# Reshaping a nanobody interface against a Burkholderia immunity protein

The target was immunity protein 10 of a Burkholderia polymorphic toxin system.

Target sequence: MDFRFFADVATYTVDDGIHVVGFADRDPPISYVILQRGVEDDEQDQALGHDTYYMEVCENGVAGYGGVESVSWRGEMLNIELAPDAAWAEGLGLVTIVVRATDGLEQVKQGLAAIFSGTPTRLRVD

Starting nanobody, numbered sequentially along the chain: QVQLVESGGGLVQAGGSLRLSCAVSGRTSSIWFMGWFRQAPGKEREFVATIQVSIDLALYADSVKGRFTISRDTAKNMVFLQMNSLKIEDTALYYCAVRDYNSRGYSGSAGAYNYWGQGTQVTVSS

Backbone model:
């Protein structure tokens, strides 16, 4: 199952030791992706299995930790491939974001690098 | 622990407005989402609105889009629900809820929220 939307909003922030990257179609959003990861993986996160990134997708209404096989951003097209065994994704295999936002994209790309750093996710950001 | 206290419920005529408030105290630095759910007698608790606190990404149930607005006062750890153009169908017990980074699941699902208030009654009359 594939999901596709146009993002007029793209943001990156670090809040209280958490990297947060968001893409949304508008404000207020109908469609969005949120990616989050702690700046440091502490012992509590590791004990709870939260020592990797979190992803949430709307309007699909699915969320979980890990399970991203690849992230590829070429031109305005951002493709996020989800692992077939990512149960939290409920059959969602590909998220395509057409990034129309123009402000702050360098920071957003830095945020993606931080989110997936040290994970098996294949990251390609042009 | 996190404690939540709702206020602002009451009786209001259809077409009217009401503002709900939720004061959040305790261990608040790890909170990811603050939201509102509601439950009418004999029905399951349903999602109304939520906001991701780092980037202020607001999500609304379709039934309230354009009529309700969620907002925060970060200095006072408060979340608000402005309810305009109220309908008889909006009658319910309204709950404030928060989720911290240790919780799992989609932000529009009650199961993702690990701290709940006692609720405040909203009754819309014709």
């Amino acid at each position: 199952m594939d999901f596709r939307f146009f993002a007029d909003v793209a943001t990156y922030t670090v809040d209280d030791g958490i990297h947060v990257v968001g893409f949304a179609d508008r404000d207020p959003p109908i469609s969005y992706v949120i990616l989050q990861r702690g700046v440091e993986d502490d012992e509590q996160d590791q004990a709870l299995g939260h020592d990797t990134y979190y992803m949430e997708v709307c309007e699909n209404g699915v969320a979980g930790y890990g399970g991203v096989e690849s992230v590829s951003w070429r031109g305005e097209m951002l493709n996020i491939e989800l692992a077939p065994d990512a149960a939290w994704a409920e059959g969602l295999g590909l998220v395509t974001i057409v990034v129309r936002a123009t402000d702050g994209l360098e920071q957003v790309k830095q945020g993606l690098a931080a989110i997936f750093s040290g994970t098996p996710t294949r990251l390609r950001v042009d | 622990q996190v404690q939540l206290v709702e206020s602002g419920g009451g009786l209001v005529q259809a077409g009217g407005s009401l503002r709900l408030s939720c004061a959040v105290s305790g261990r608040t630095s790890s909170i990811w989402f603050m939201g509102w759910f509601r439950q009418a007698p004999g029905k399951e608790r349903e999602f109304v609105a939520t906001i991701q606190v780092s980037i202020d990404l607001a999500l609304y149930a379709d039934s309230v889009k354009g009529r309700f607005t969620i907002s925060r006062d970060t200095a006072k750890n408060m979340v608000f629900l402005q309810m305009n153009s109220l309908k008889i169908e909006d009658t319910a017990l309204y709950y404030c809820a928060v989720r911290d980074y240790n919780s799992r699941g989609y932000s529009g699902s009650a199961g993702a929220y690990n701290y709940w208030g006692q609720g405040t009654q909203v009754t819309v009359s014709s």

All structures and binding changes described here were predicted by computation, and none was measured.

## CDR3 and the target surface around E56 and Y65

Round 1 tried Y106S in the binder's CDR3, and predicted affinity fell. Y106 had rested against target E56 and G61, whereas the serine variant could not be placed reliably on the target. A small side chain probably could not replace the ring's broad packing surface. The starting design remained the current lead.

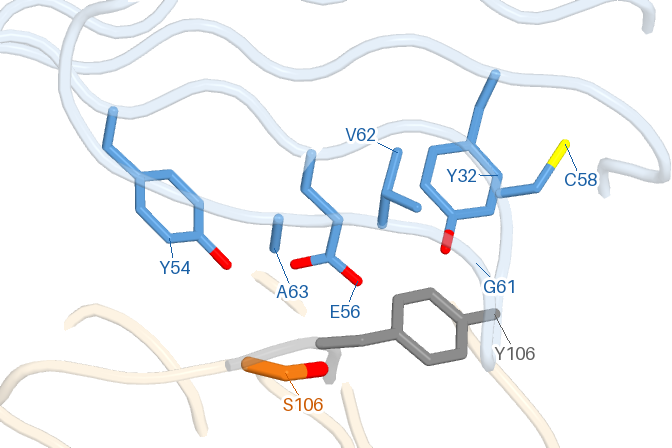
Y106S near target Y32, E56 and G61, with the old side chain in gray, the new one in orange and target residues in blue. These views use one predicted model apiece and draw its polar contacts as dashes; the text follows the consensus of the predictions, so the two can differ.

Round 2 made R104S, also in CDR3, for a predicted gain. The arginine had only grazed target H50, and the serine only grazed target Y65. Elsewhere, binder S103 gained a backbone hydrogen bond to target Y65, and binder S30 settled against target I18. Removing a long, little-used side chain may have let the loops sit better. This variant became the current lead.

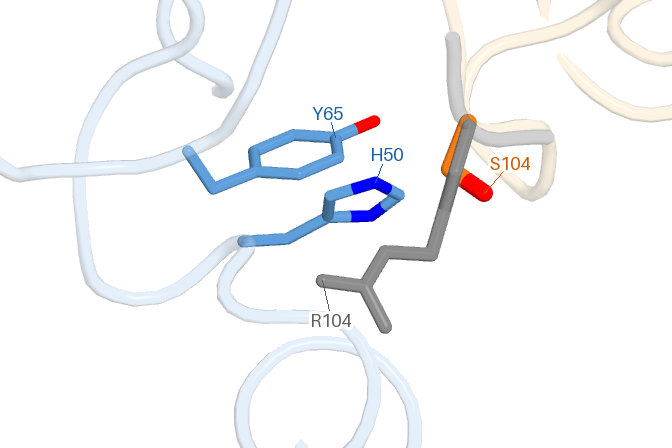
R104S with target H50 and Y65.

In round 3, S107T sent computed binding sharply down. Binder S107 had hydrogen-bonded to target E56 through both its backbone and its side chain, and the variant gave no dependable complex. Threonine retained a hydroxyl, so its extra methyl group may have crowded the site or disturbed the bonding geometry.

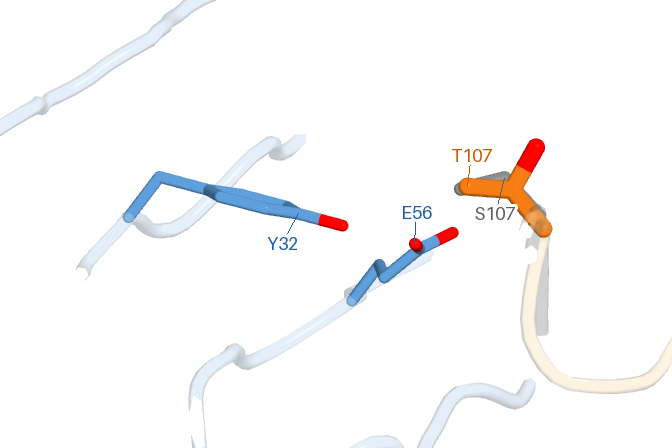
S107T beside target Y32 and E56.

Round 4 tested S107R, and the predicted loss was large. Although arginine could in principle pair with target E56, no convincing bound arrangement emerged. Opposite charge was apparently no substitute for the serine's compact hydrogen bonding.

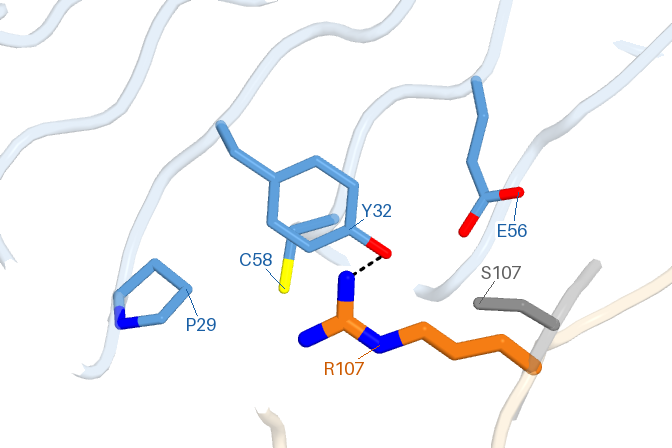
S107R among target P29, Y32, E56 and C58.

## CDR2 near target D15 and I34

Round 5 introduced V53N in CDR2, and computed binding went down. Valine and asparagine alike merely brushed target D15. The contact changes lay in CDR1, where binder S30 lost its hydrogen bonds to target D16 and its packing against target I18, while binder S29 came to rest on D16. The cost may therefore have been indirect, through a shift in the neighboring loop.

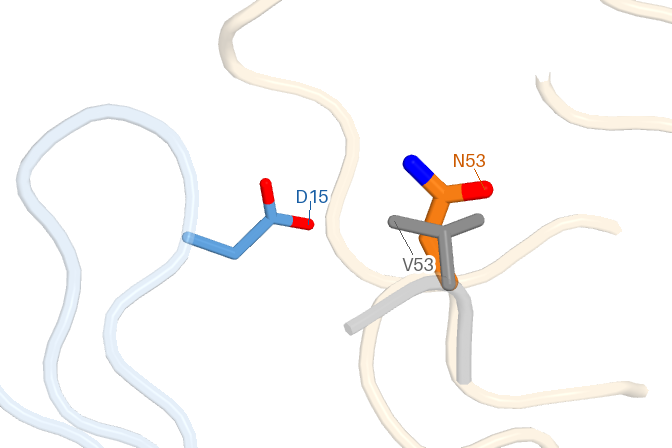
V53N next to target D15.

Round 6 combined Q52W and A58Y, and predicted affinity fell steeply. Binder Q52 had lain against target I34 and hydrogen-bonded to target Q36, while binder A58 had scarcely reached target P29. The variant had no trustworthy placement. Added bulk or the loss of the glutamine's bond could explain this, but neither substitution was tested alone. The current lead still carried only R104S.

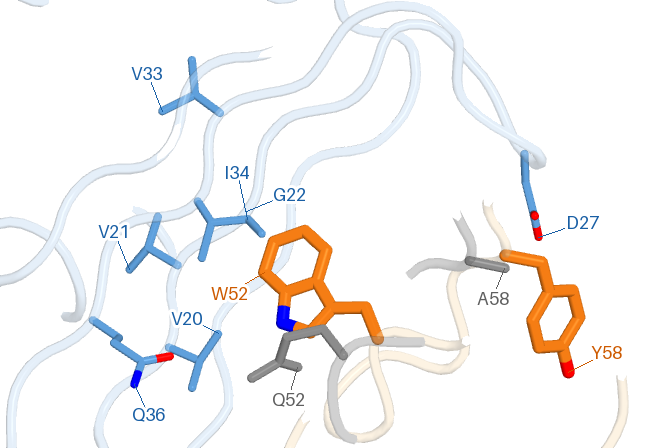
Q52W and A58Y with target V20, D27, I34 and Q36.

## CDR3 along target Y54 to A63

Y106K, in round 7, produced a large predicted loss. The lysine kept contact with target G61 and hydrogen-bonded to its backbone, but gave up the tyrosine's packing against target E56. Binder S30 also lost its hold on target D16 and I18. Together with Y106S, this suggested that the ring mattered more here than a new polar bond.

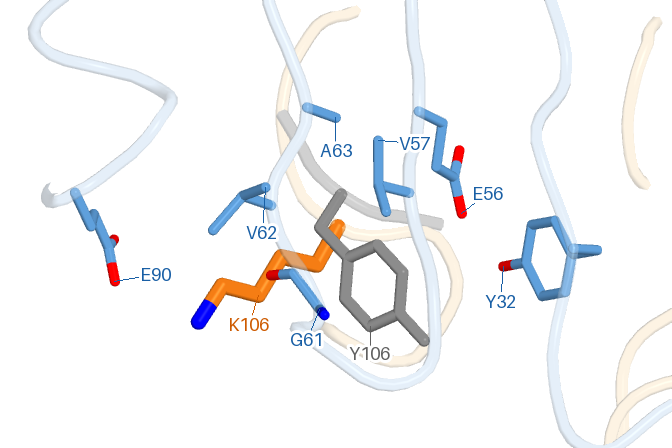
Y106K near target Y32, E56, G61 and E90.

With G105H in round 8, predicted affinity fell. The glycine's backbone hydrogen bond to target Y54 gave way to faint histidine contacts with target Y54 and A63. Binder R99 and S104 picked up packing against target Y54 and Y65, respectively, while binder I55 left target T11. Glycine may have allowed a backbone shape that a residue with a side chain could not easily adopt.

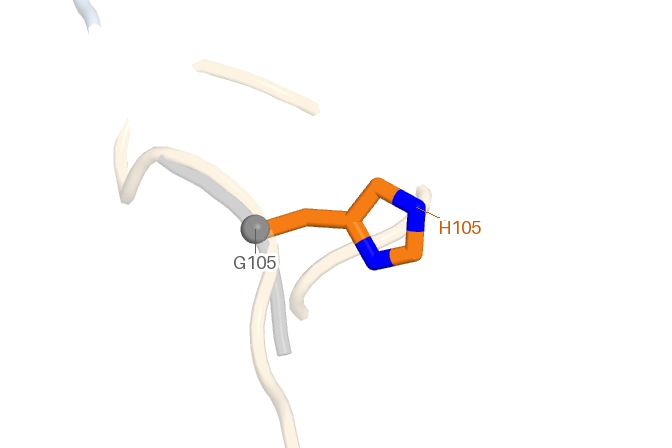
G105H, with no target residue near enough to be drawn.

Round 9 tried G105R, and computed binding dropped a long way. Where glycine had bonded to target Y54, the arginine's contacts could not be read because the complex was too uncertain. The result again fitted a need for glycine's small size or flexibility.

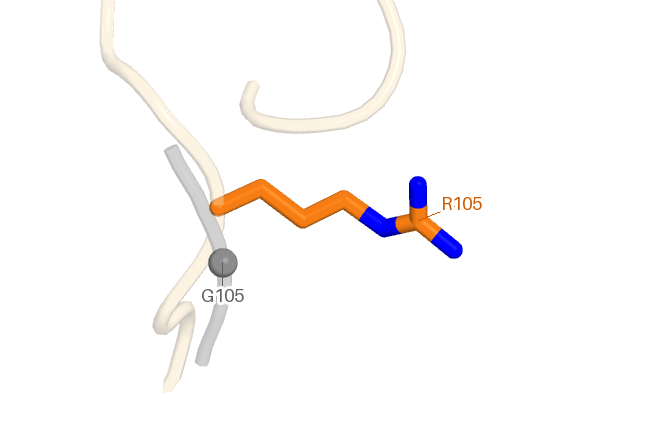
G105R, with no target residue within drawing range.

Round 10 paired R99Y with G108R, and predicted affinity rose. Binder R99 had made a hydrogen bond to target Y54 and a salt bridge to target E56; the tyrosine instead packed against Y54. Binder G108 had lacked a steady partner, but the arginine lay against target Y32 and hydrogen-bonded to it.

Packing also appeared between binder F33 and target Y54, and between binder Q52 and target V20 and Q36. Meanwhile, binder S30 and S54 lost hydrogen bonds to target D16 and D15, respectively. Better coverage of the target's tyrosines plausibly outweighed the lost polar contacts, though neither substitution could be credited separately. Both joined R104S in the current lead.

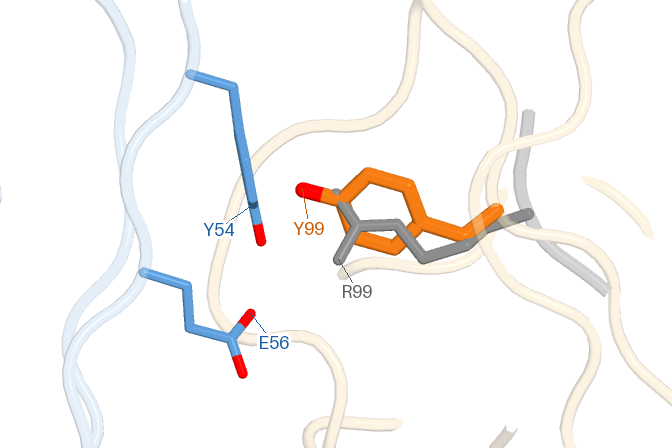
R99Y beside target Y54 and E56.

## CDR2 and CDR3 around target Y32 and Y54

Round 11 brought together L59E and Y99N, with a large predicted loss. Binder L59 had covered target P29 and Y32, and binder Y99 had covered target Y54. No reliable binding mode was found for the variant. Both substitutions exchanged packing surface for a more polar group, so either could have been responsible.

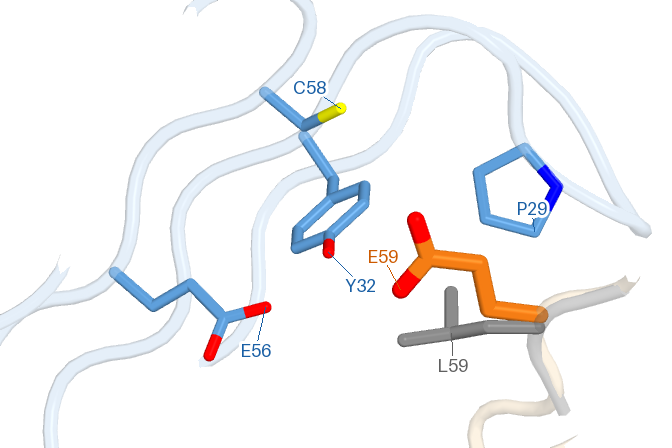
L59E, overlaid on the earlier design's pose, near target P29, Y32, E56 and C58.

In round 12, G105R and Y106F drove computed binding far down. The phenylalanine preserved packing against target E56 and G61 and added target C58. The arginine, however, only skimmed target Y54 and A63, without the glycine's backbone hydrogen bond. Binder F33 came away from target Y54, and binder S103 and R108 lost their hydrogen bonds to target Y65 and Y32. G105R was the likelier cause, given round 9, and the effect of Y106F alone stayed unknown.

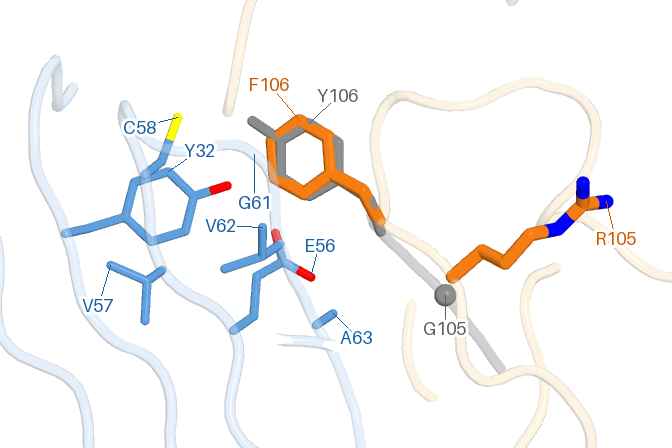
G105R and Y106F with target Y32, E56, C58, G61 and A63.

Round 13 made L57F in CDR2, and predicted affinity rose sharply. The leucine had touched target P29 and I34. The phenylalanine kept these and extended across target V9, T11, G22, F23, A24 and Y32. Its broad, flat ring seemed to suit this largely nonpolar stretch of strands, which leucine had only partly covered. The gain came even though binder Q52 lost packing against target Q36 and binder R108 lost its hydrogen bond to target Y32. L57F was carried into the current lead.

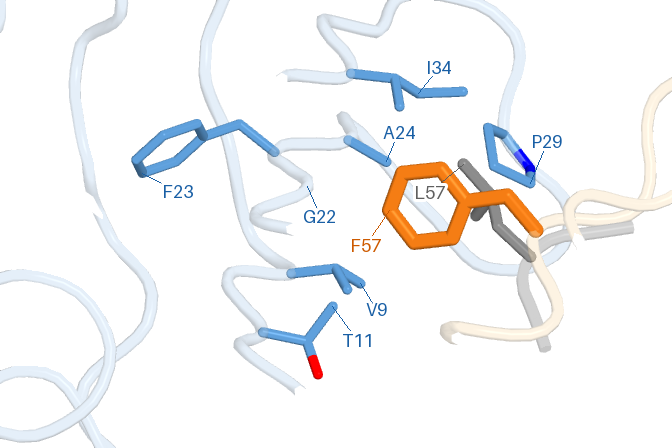
L57F among target V9, T11, G22, F23, A24, P29 and I34.

## CDR3 facing target Y54, E56 and Y65

Round 14 tested S107D, which gave a large predicted loss. The serine had still been hydrogen-bonded to target E56, and the aspartate variant could not be positioned with confidence. Repulsion between the acidic groups may have contributed, but the earlier neutral and positive replacements pointed to a more general problem of fit.

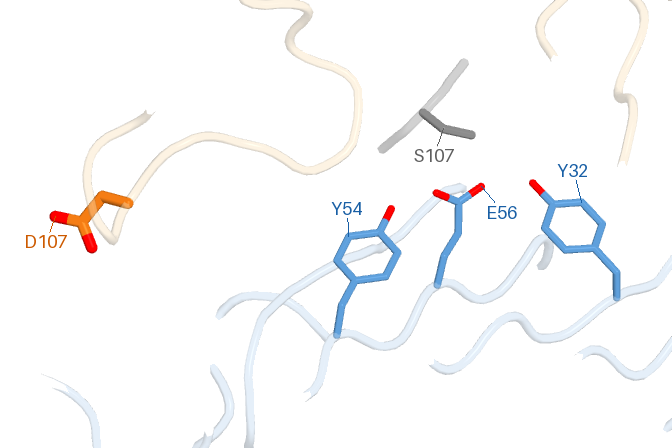
S107D, overlaid on the earlier design's pose, with target Y32, Y54 and E56.

After Y99Q and Y101V in round 15, computed binding went down steeply. Binder Y99 had packed against target Y54, whereas binder Y101 had made only glancing contact with target D45 and Y65. The variant's modelled complex was too doubtful to interpret. As in round 11, removal of the ring at position 99 was a plausible cause, but the accompanying substitution prevented a firm assignment.

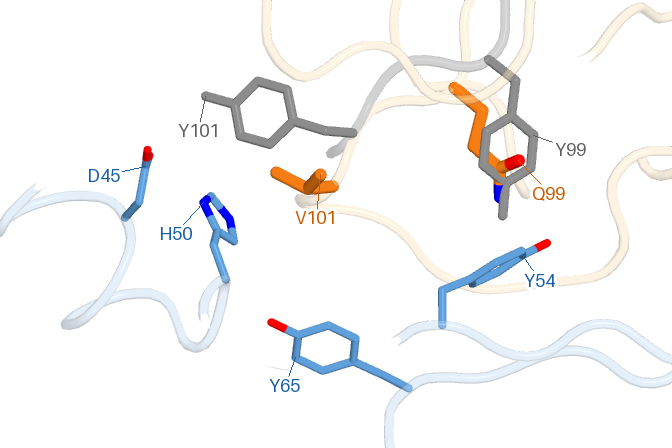
Y99Q and Y101V near target D45, H50, Y54 and Y65.

Round 16 tried S107K, and predicted affinity fell heavily. With the serine that bonded to target E56 replaced, no credible complex resulted. Lysine, like arginine, was probably too long for a site suited to a small hydroxyl side chain. The current lead stayed unchanged.

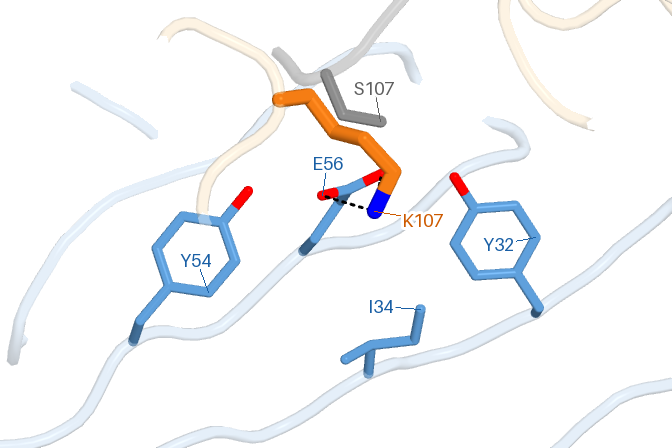
S107K beside target Y32, I34, Y54 and E56.

## The whole interface

The best design carried L57F, R99Y, R104S and G108R. Its predicted affinity was far above that of the start, and its interface was modelled with confidence.

Final sequence: QVQLVESGGGLVQAGGSLRLSCAVSGRTSSIWFMGWFRQAPGKEREFVATIQVSIDFALYADSVKGRFTISRDTAKNMVFLQMNSLKIEDTALYYCAVYDYNSSGYSRSAGAYNYWGQGTQVTVSS

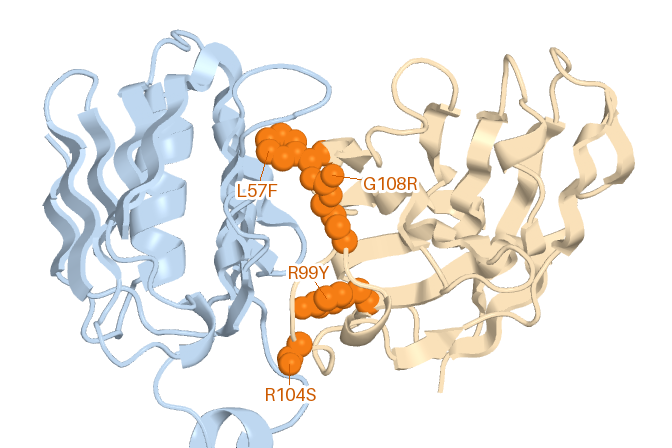
The final complex, with the target in pale blue, the binder in pale orange and side chains that differ from the start as orange spheres.

The predictions favored a binder that covered the target's strands with aromatic and nonpolar side chains. The clearest case was binder F57, spread over the patch around target V9, A24 and I34. Nearby, binder I55 met target T11 and V20, binder L59 and Y60 met the target's P28–P29 loop, and binder Q52 hydrogen-bonded to target Q36. Binder F33 and Y99 supplied rings against target Y54, although the predicted gain with Y99 was seen only alongside R108.

In the middle of CDR3, the predictions favored serine over arginine at 104, glycine at 105, a tyrosine ring at 106 against target E56 and G61, and serine at 107 to hydrogen-bond with E56. They disfavored bulk at 105, serine or lysine at 106, branched or charged residues at 107, and asparagine at CDR2 position 53. On the weaker evidence of paired substitutions, they also argued against large aromatics at binder positions 52 and 58, and against more polar replacements for L59 and Y99.